Designing a minibinder against a bacterial DUF1573 protein

A phenylalanine sits on a strand of this target, a DUF1573 domain-containing protein, offering its aromatic ring to a binder. Around it lie a tyrosine, some small side chains and loops rich in polar and charged residues. Our starting point is a 64-residue helical minibinder that lays its first and third helices against this surface. Every structure and every effect on binding described here is a computed prediction, not a measurement.

Target sequence: MKTLLTIVLAALLAAPIQFDKTVHDFGEISTKAGKQTCTFTVTNDSDEDLSIFAVVPSCGCTDVVWPRETIAPGKTGKITATYSNDEGVGTFDKTLTVYTSAQKKPIILHLKGSVTKNAK

Starting binder sequence: GLSPEEAEALAFLEFLSRAARKSPRAEELLERIIRRLIEEGLGKFKVTDEDMEEIIEIYREIKQ

A model of the two together, with the target as the first chain:
Amino acid sequence: MKTLLTIVLAALLAAPIQFDKTVHDFGEISTKAGKQTCTFTVTNDSDEDLSIFAVVPSCGCTDVVWPRETIAPGKTGKITATYSNDEGVGTFDKTLTVYTSAQKKPIILHLKGSVTKNAK
Amino acid sequence: GLSPEEAEALAFLEFLSRAARKSPRAEELLERIIRRLIEEGLGKFKVTDEDMEEIIEIYREIKQ
Repeated sequence: MKTLLTIVLAALLAAPIQFDKTVHDFGEISTKAGKQTCTFTVTNDSDEDLSIFAVVPSCGCTDVVWPRETIAPGKTGKITATYSNDEGVGTFDKTLTVYTSAQKKPIILHLKGSVTKNAK
Repeated sequence: GLSPEEAEALAFLEFLSRAARKSPRAEELLERIIRRLIEEGLGKFKVTDEDMEEIIEIYREIKQ
């Protein structure tokens, strides 16, 4: 257990970039609440400039905005995602695939929630 | 809105088109990706880990 925790902590500290969160849960939202917006903050923990090449939503129901300029070492960037909230009642789990200059594997971010008629 | 495949293709074509002005490697990768789009169709387009390795190398080349 200590060895696995140590490896996980070391990997997180050695990662070239960090997100404040990889899942945003809107909780329960009303069919009448309209669009739902959240922000993911990425930190460039590397010693090189970071570029976000693309943020690809899993569904046209999600609009995304990301910084096109490079993010200097130690600085942050913000990815803003907006869920349309026009799919009706039910749960949702939408993804953003984030391609960066920091690594060949994309980072997967999630927008989750539950749409009901009874929510605020 | 764009499908996920369309959004991915457009973003990387945009980057590579700009990079091709500064890098023969980017021009060659752009040509290969366009050929792949034509042969496989837009609906199946996905950037591979190999593509990403080359894209990152191009990015580092041109930003210097």

Each candidate makes one substitution in the template, meaning the best design so far. Substituted positions always belong to the binder.

We begin with E to I at position 8, in the first helix. The glutamate rests against the target's V56 and Y99 and hydrogen bonds to that tyrosine. This substitution is expected to reduce affinity, so the template stays. Isoleucine touches both residues but cannot form the hydrogen bond, which probably explains the loss. The binder's F12 also slips away from the target's A54.

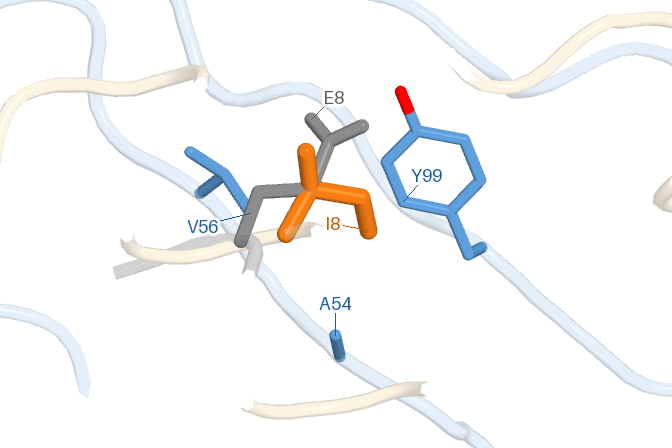
E to I at position 8 beside the target's A54, V56 and Y99, with the old side chain in gray, the new one in orange and target residues in blue. Dashes in these pictures mark polar contacts in a single prediction; the description keeps to bonds found in a majority of the models.

In the third helix, R to M at position 60 replaces an arginine that forms a salt bridge with the target's E48. Affinity is expected to be enhanced, and this candidate becomes the template. The methionine only grazes the target's S101. Elsewhere, the binder's R18 comes to rest on the target's R68, while the binder's D49 stops packing against the target's K105. These contacts offer no clear explanation, but the salt bridge appears dispensable, as is common when water competes for both charges.

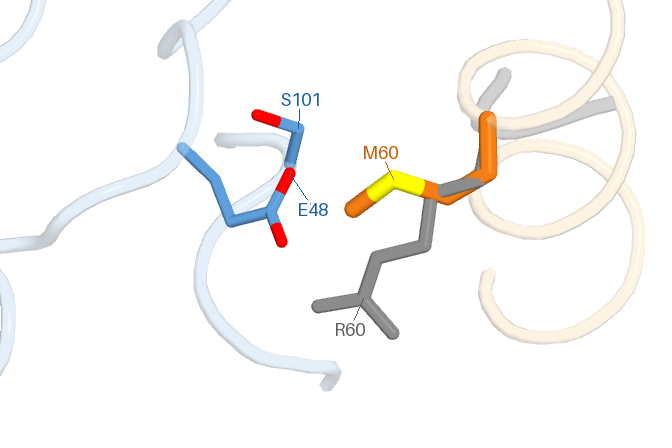
R to M at position 60, with the target's E48 and S101.

E to K at position 8 reverses the charge of the glutamate that contacts the target's V56 and Y99. A large reduction in affinity is expected, and the glutamate is kept. No reliable bound arrangement emerges for this candidate. Like isoleucine, lysine cannot accept a hydrogen bond from the tyrosine, and its positive charge may add to the mismatch.

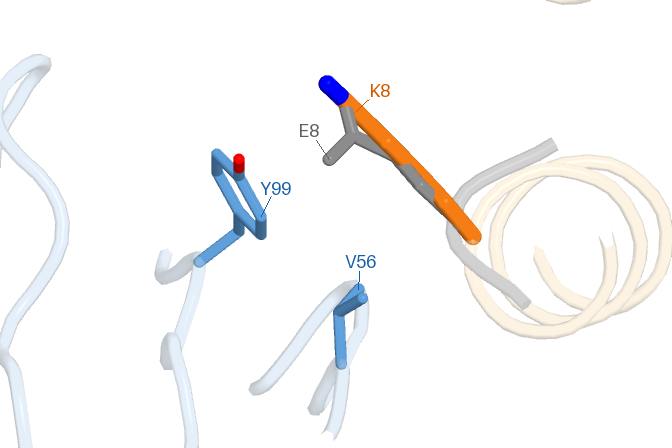
E to K at position 8, with the target's V56 and Y99.

At the binder's N-terminus, G to Q at position 1 adds a side chain to a residue that just brushes the target's G60. Expected affinity is essentially unchanged, as is the template. Glutamine does settle against that target glycine, but a contact made by a loose chain end is probably worth little.

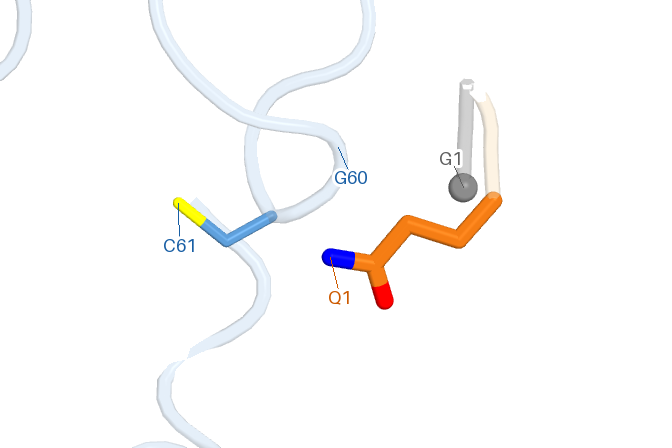
G to Q at position 1, with the target's G60 and C61.

Next is Y to H at position 59, in the third helix. The tyrosine lies against the target's D49, S51, F53, T70 and S101 and hydrogen bonds to the backbone of that aspartate. This substitution is expected to enhance affinity greatly, and it joins M60 in the template. Histidine keeps the backbone bond and the packing on S51, F53 and S101, and it adds hydrogen bonds to both serines. The smaller ring, whose nitrogens can donate and accept hydrogen bonds, seems well matched to a spot lined with hydroxyl groups.

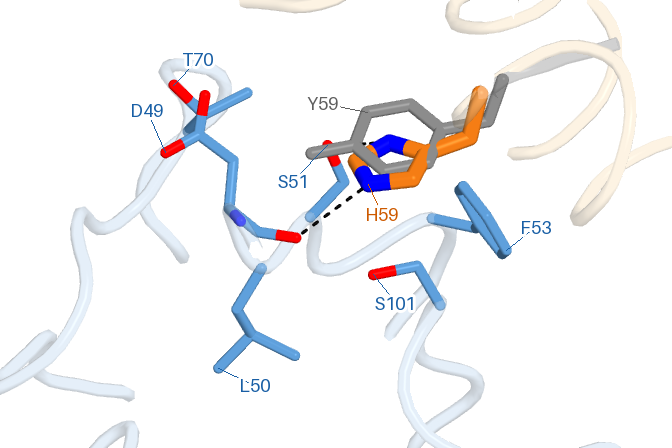
Y to H at position 59, with the target's D49, S51, F53, T70 and S101.

Near the end of the same helix, K to N at position 63 replaces a lysine with no consistent hold on the target. The candidate is expected to enhance affinity and becomes the template, now carrying H59, M60 and N63. Asparagine comes only into glancing contact with the target's D49 and T70. A short, neutral side chain may fit this edge more easily, though such faint contacts do not establish the cause.

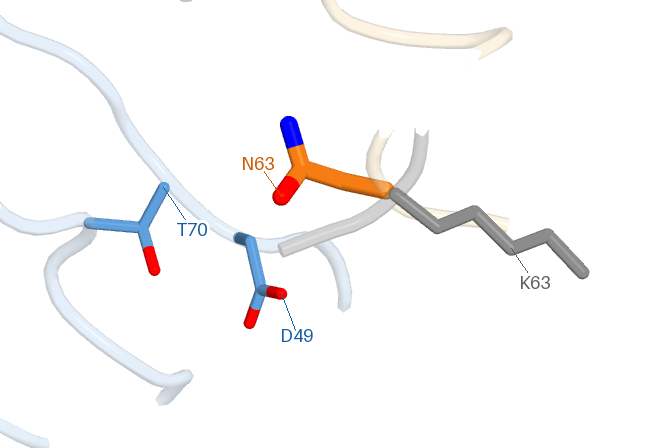
K to N at position 63, with the target's D49 and T70.

P to M at position 4 alters the start of the first helix, where proline leans on the target's S58. No real change in affinity is expected, and the proline stays. Methionine leans on the same serine, suggesting that its extra length finds nothing more to use.

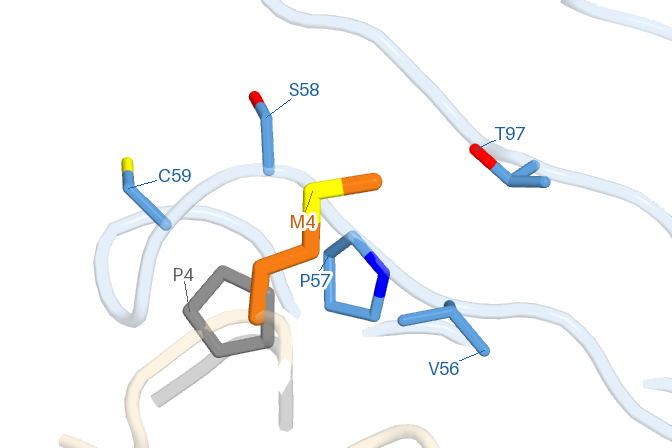
P to M at position 4, with the target's V56, P57, S58 and C59.

E to M at position 8 puts a flexible, nonpolar chain in place of the glutamate that touches the target's V56 and hydrogen bonds to its Y99. Here affinity is expected to fall, so the template is retained. Methionine preserves the packing but not the hydrogen bond. The binder's K46 and V47 also lose their contacts with Y99, and its M52 leaves the target's K104. Taken together, isoleucine, lysine and methionine suggest that this position needs a good hydrogen bond acceptor as well as bulk.

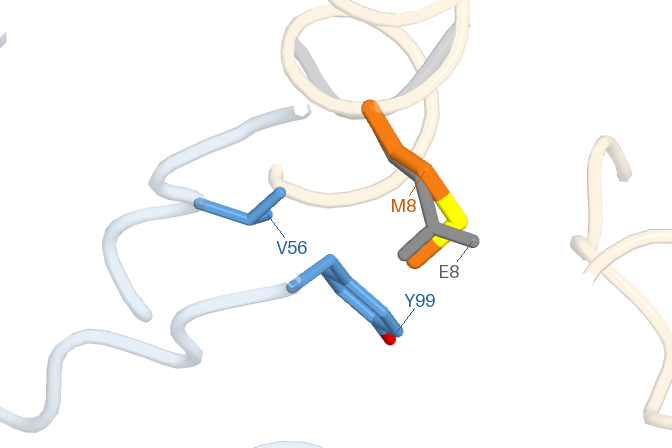
E to M at position 8, with the target's V56 and Y99.

Further along the first helix, F to R at position 15 exchanges a ring that packs against the target's F53. The substitution is expected to reduce affinity sharply and is set aside. The prediction no longer places the binder on the target with confidence. Arginine probably brings a charge that needs water into a nonpolar contact, while also giving up the pairing of aromatic rings.

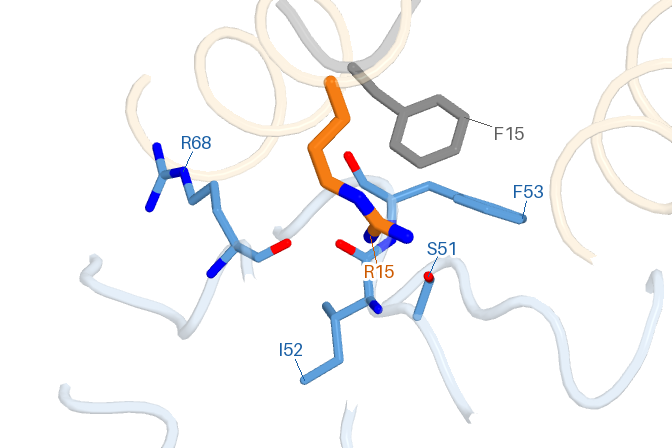
F to R at position 15, laid onto the earlier design's pose, with the target's S51, I52, F53 and R68.

R to Y at position 18 concerns an arginine that lies against the target's R68, positive charge beside positive charge. Expected affinity drops steeply, and the arginine remains. Tyrosine finds no lasting contact. The third helix suffers too: the binder's M52 leaves the target's K104, its I56 leaves the target's F53, and its H59 loses the backbone hydrogen bond. Arginines can stack their flat ends despite their charge, especially with an acid such as the binder's E14 nearby, so this pairing may help seat the binder.

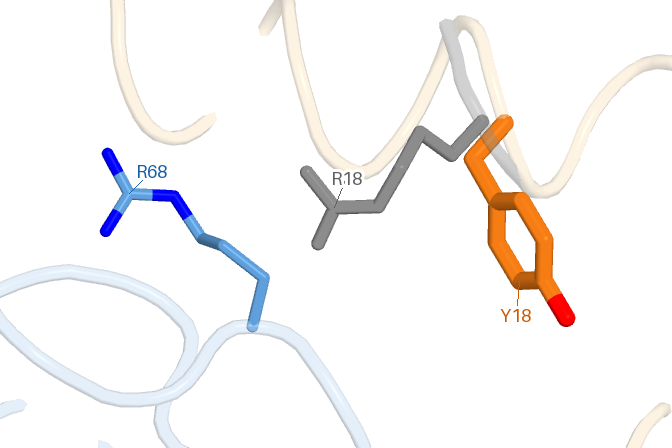
R to Y at position 18, with the target's R68.

H to Y at position 59 restores the original residue in place of the histidine that hydrogen bonds to the target's S51, S101 and D49 backbone. This is expected to reduce affinity greatly, so histidine stays. The candidate has no dependable binding pose. That is surprising, since tyrosine had one in earlier designs, but the direction agrees with the previous comparison and again points to the serine hydrogen bonds.

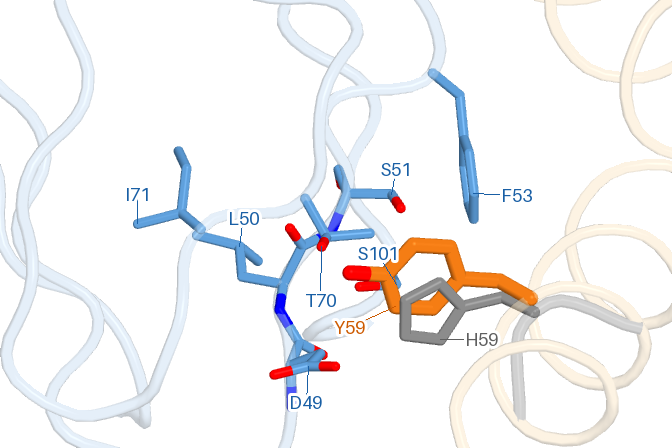
H to Y at position 59, laid onto the earlier design's pose, with the target's D49, S51, F53, T70 and S101.

A to L at position 11 enlarges a first-helix residue that sits against the target's A54 and W66. A much lower affinity is expected, and the substitution is dropped. Leucine touches the same residues, but the binder's F12 loses the target's F53, and its E14 and R18 shift relative to the target's R68. New third-helix contacts with the target's Q103 and K105 do not compensate. The larger side chain probably props the first helix away from the surface.

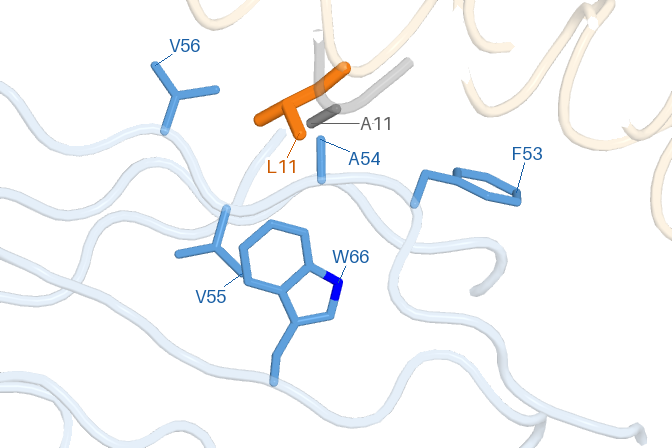
A to L at position 11, with the target's F53, A54, V56 and W66.

With E to Q at position 14, the residue in question is a glutamate that packs against the target's R68 and forms a salt bridge with it. The change is expected to reduce affinity substantially, leaving the template as it is. Glutamine has nearly the same shape, yet it hardly reaches the arginine. Farther off, the binder's H59 loses its backbone hydrogen bond and its contact with the target's L50, and the binder's M52 leaves the target's K104. The missing negative charge is the likely cause.

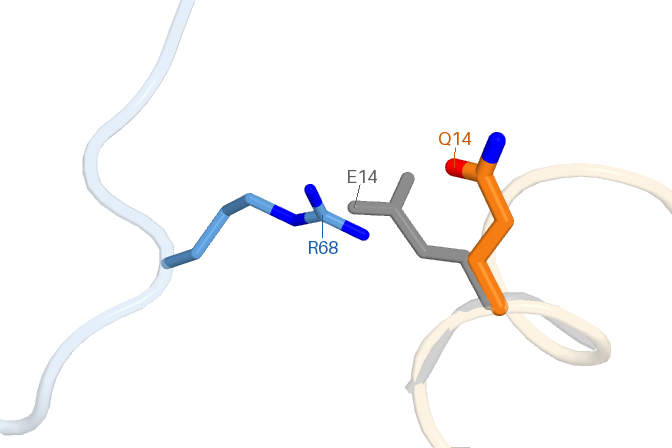
E to Q at position 14, with the target's R68.

E to D at position 14 shortens that same partner of the target's R68. Affinity is expected to hold about steady, and the template keeps its glutamate. Aspartate gives up the packing but maintains the salt bridge. Set beside glutamine, this suggests that charge matters more here than length.

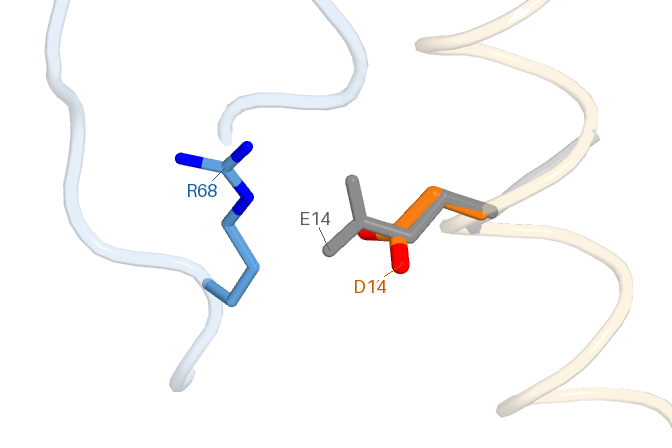
E to D at position 14, with the target's R68.

In the middle of the third helix, I to A at position 56 trims a side chain that nestles against the target's F53, S101 and K104. The expected reduction in affinity is large, and isoleucine is retained. Alanine makes no stable contact. The binder's E8 and K46 also lose their hydrogen bonds to the target's Y99, and its F12 loses the target's F53. Isoleucine's bulk appears to fill space that steadies the wider interface.

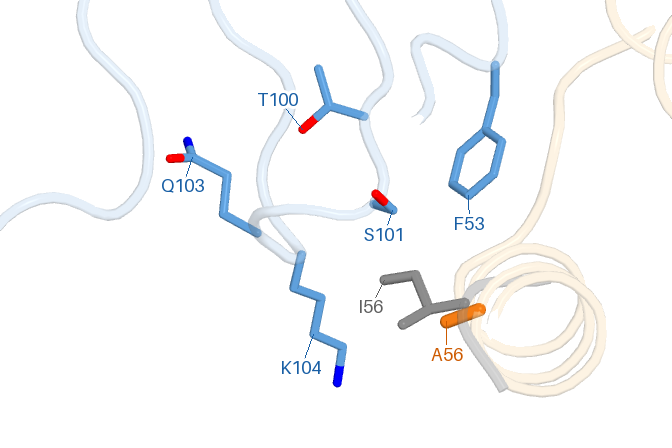
I to A at position 56, with the target's F53, S101 and K104.

Back in the N-terminal loop, L to F at position 2 replaces a leucine that skims the target's C59 and G60. Little difference in affinity is expected, so the template stands. Phenylalanine merely brushes the target's G60, and the binder's D49 loses contact with the target's K104 at no apparent cost. The ring is probably too peripheral to matter.

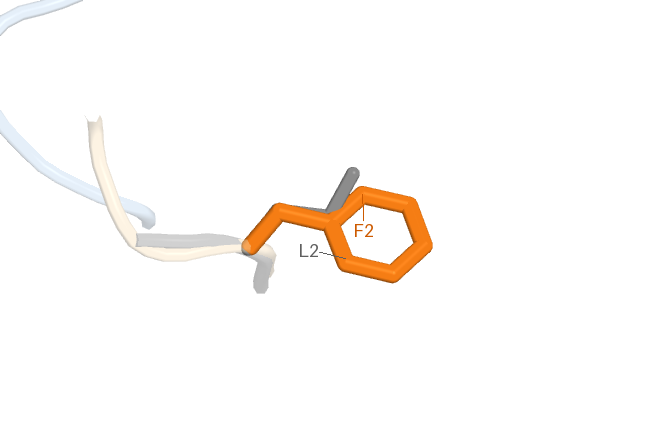
L to F at position 2, with no target residue close enough to be drawn.

A to V at position 11 adds a small branch to the alanine facing the target's A54 and W66. This candidate is expected to reduce affinity severely and is not carried forward. It yields no convincing bound structure. As with leucine, crowding is a plausible reason, and valine's branching next to the backbone also suits a helix poorly.

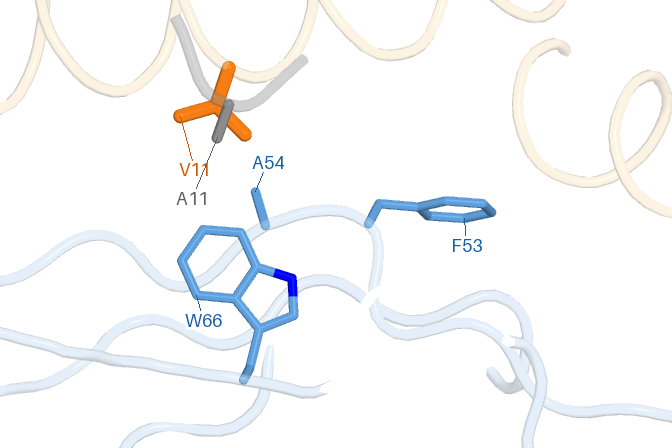
A to V at position 11, with the target's F53, A54 and W66.

The best design overall combines Y to H at position 59, R to M at position 60 and K to N at position 63. Its interface is predicted with confidence, with M60 now resting against the target's E48, and its expected affinity is far higher than that of the starting binder.

Final binder sequence: GLSPEEAEALAFLEFLSRAARKSPRAEELLERIIRRLIEEGLGKFKVTDEDMEEIIEIHMEINQ

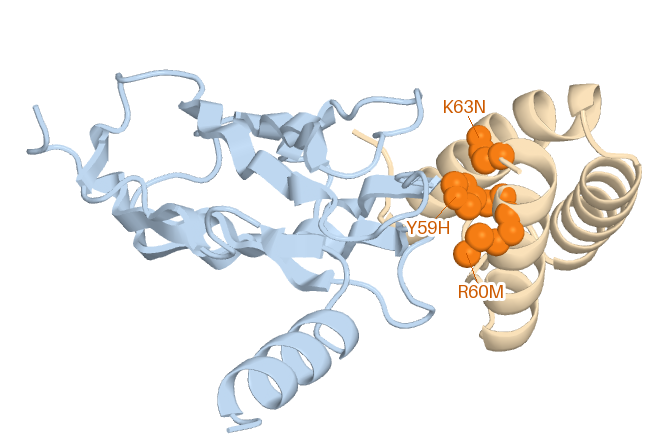
The whole final complex, with the target in pale blue, the binder in pale orange and the side chains that differ from the start as orange spheres.

For this target, the predictions favor nonpolar cover for its F53, supplied by the binder's F12, F15, M52, I55 and I56. Of these, positions 15 and 56 were tested, and they argue against arginine and alanine respectively. Alanine is favored at position 11, where the helix passes close to the target's A54 and W66 and larger branched residues are best avoided.

Around that core, the predictions favor specific polar partners: histidine over tyrosine at position 59 for the target's S51 and S101, glutamate at position 8 for its Y99, and an acid at position 14 together with arginine at position 18 for its R68. Nonpolar or positive replacements at position 8, a neutral amide at 14 and tyrosine at 18 are all disfavored. At the end of the third helix, neutral methionine and asparagine are preferred to the original positive residues at 60 and 63, while extra bulk at positions 1, 2 and 4 is predicted to add little.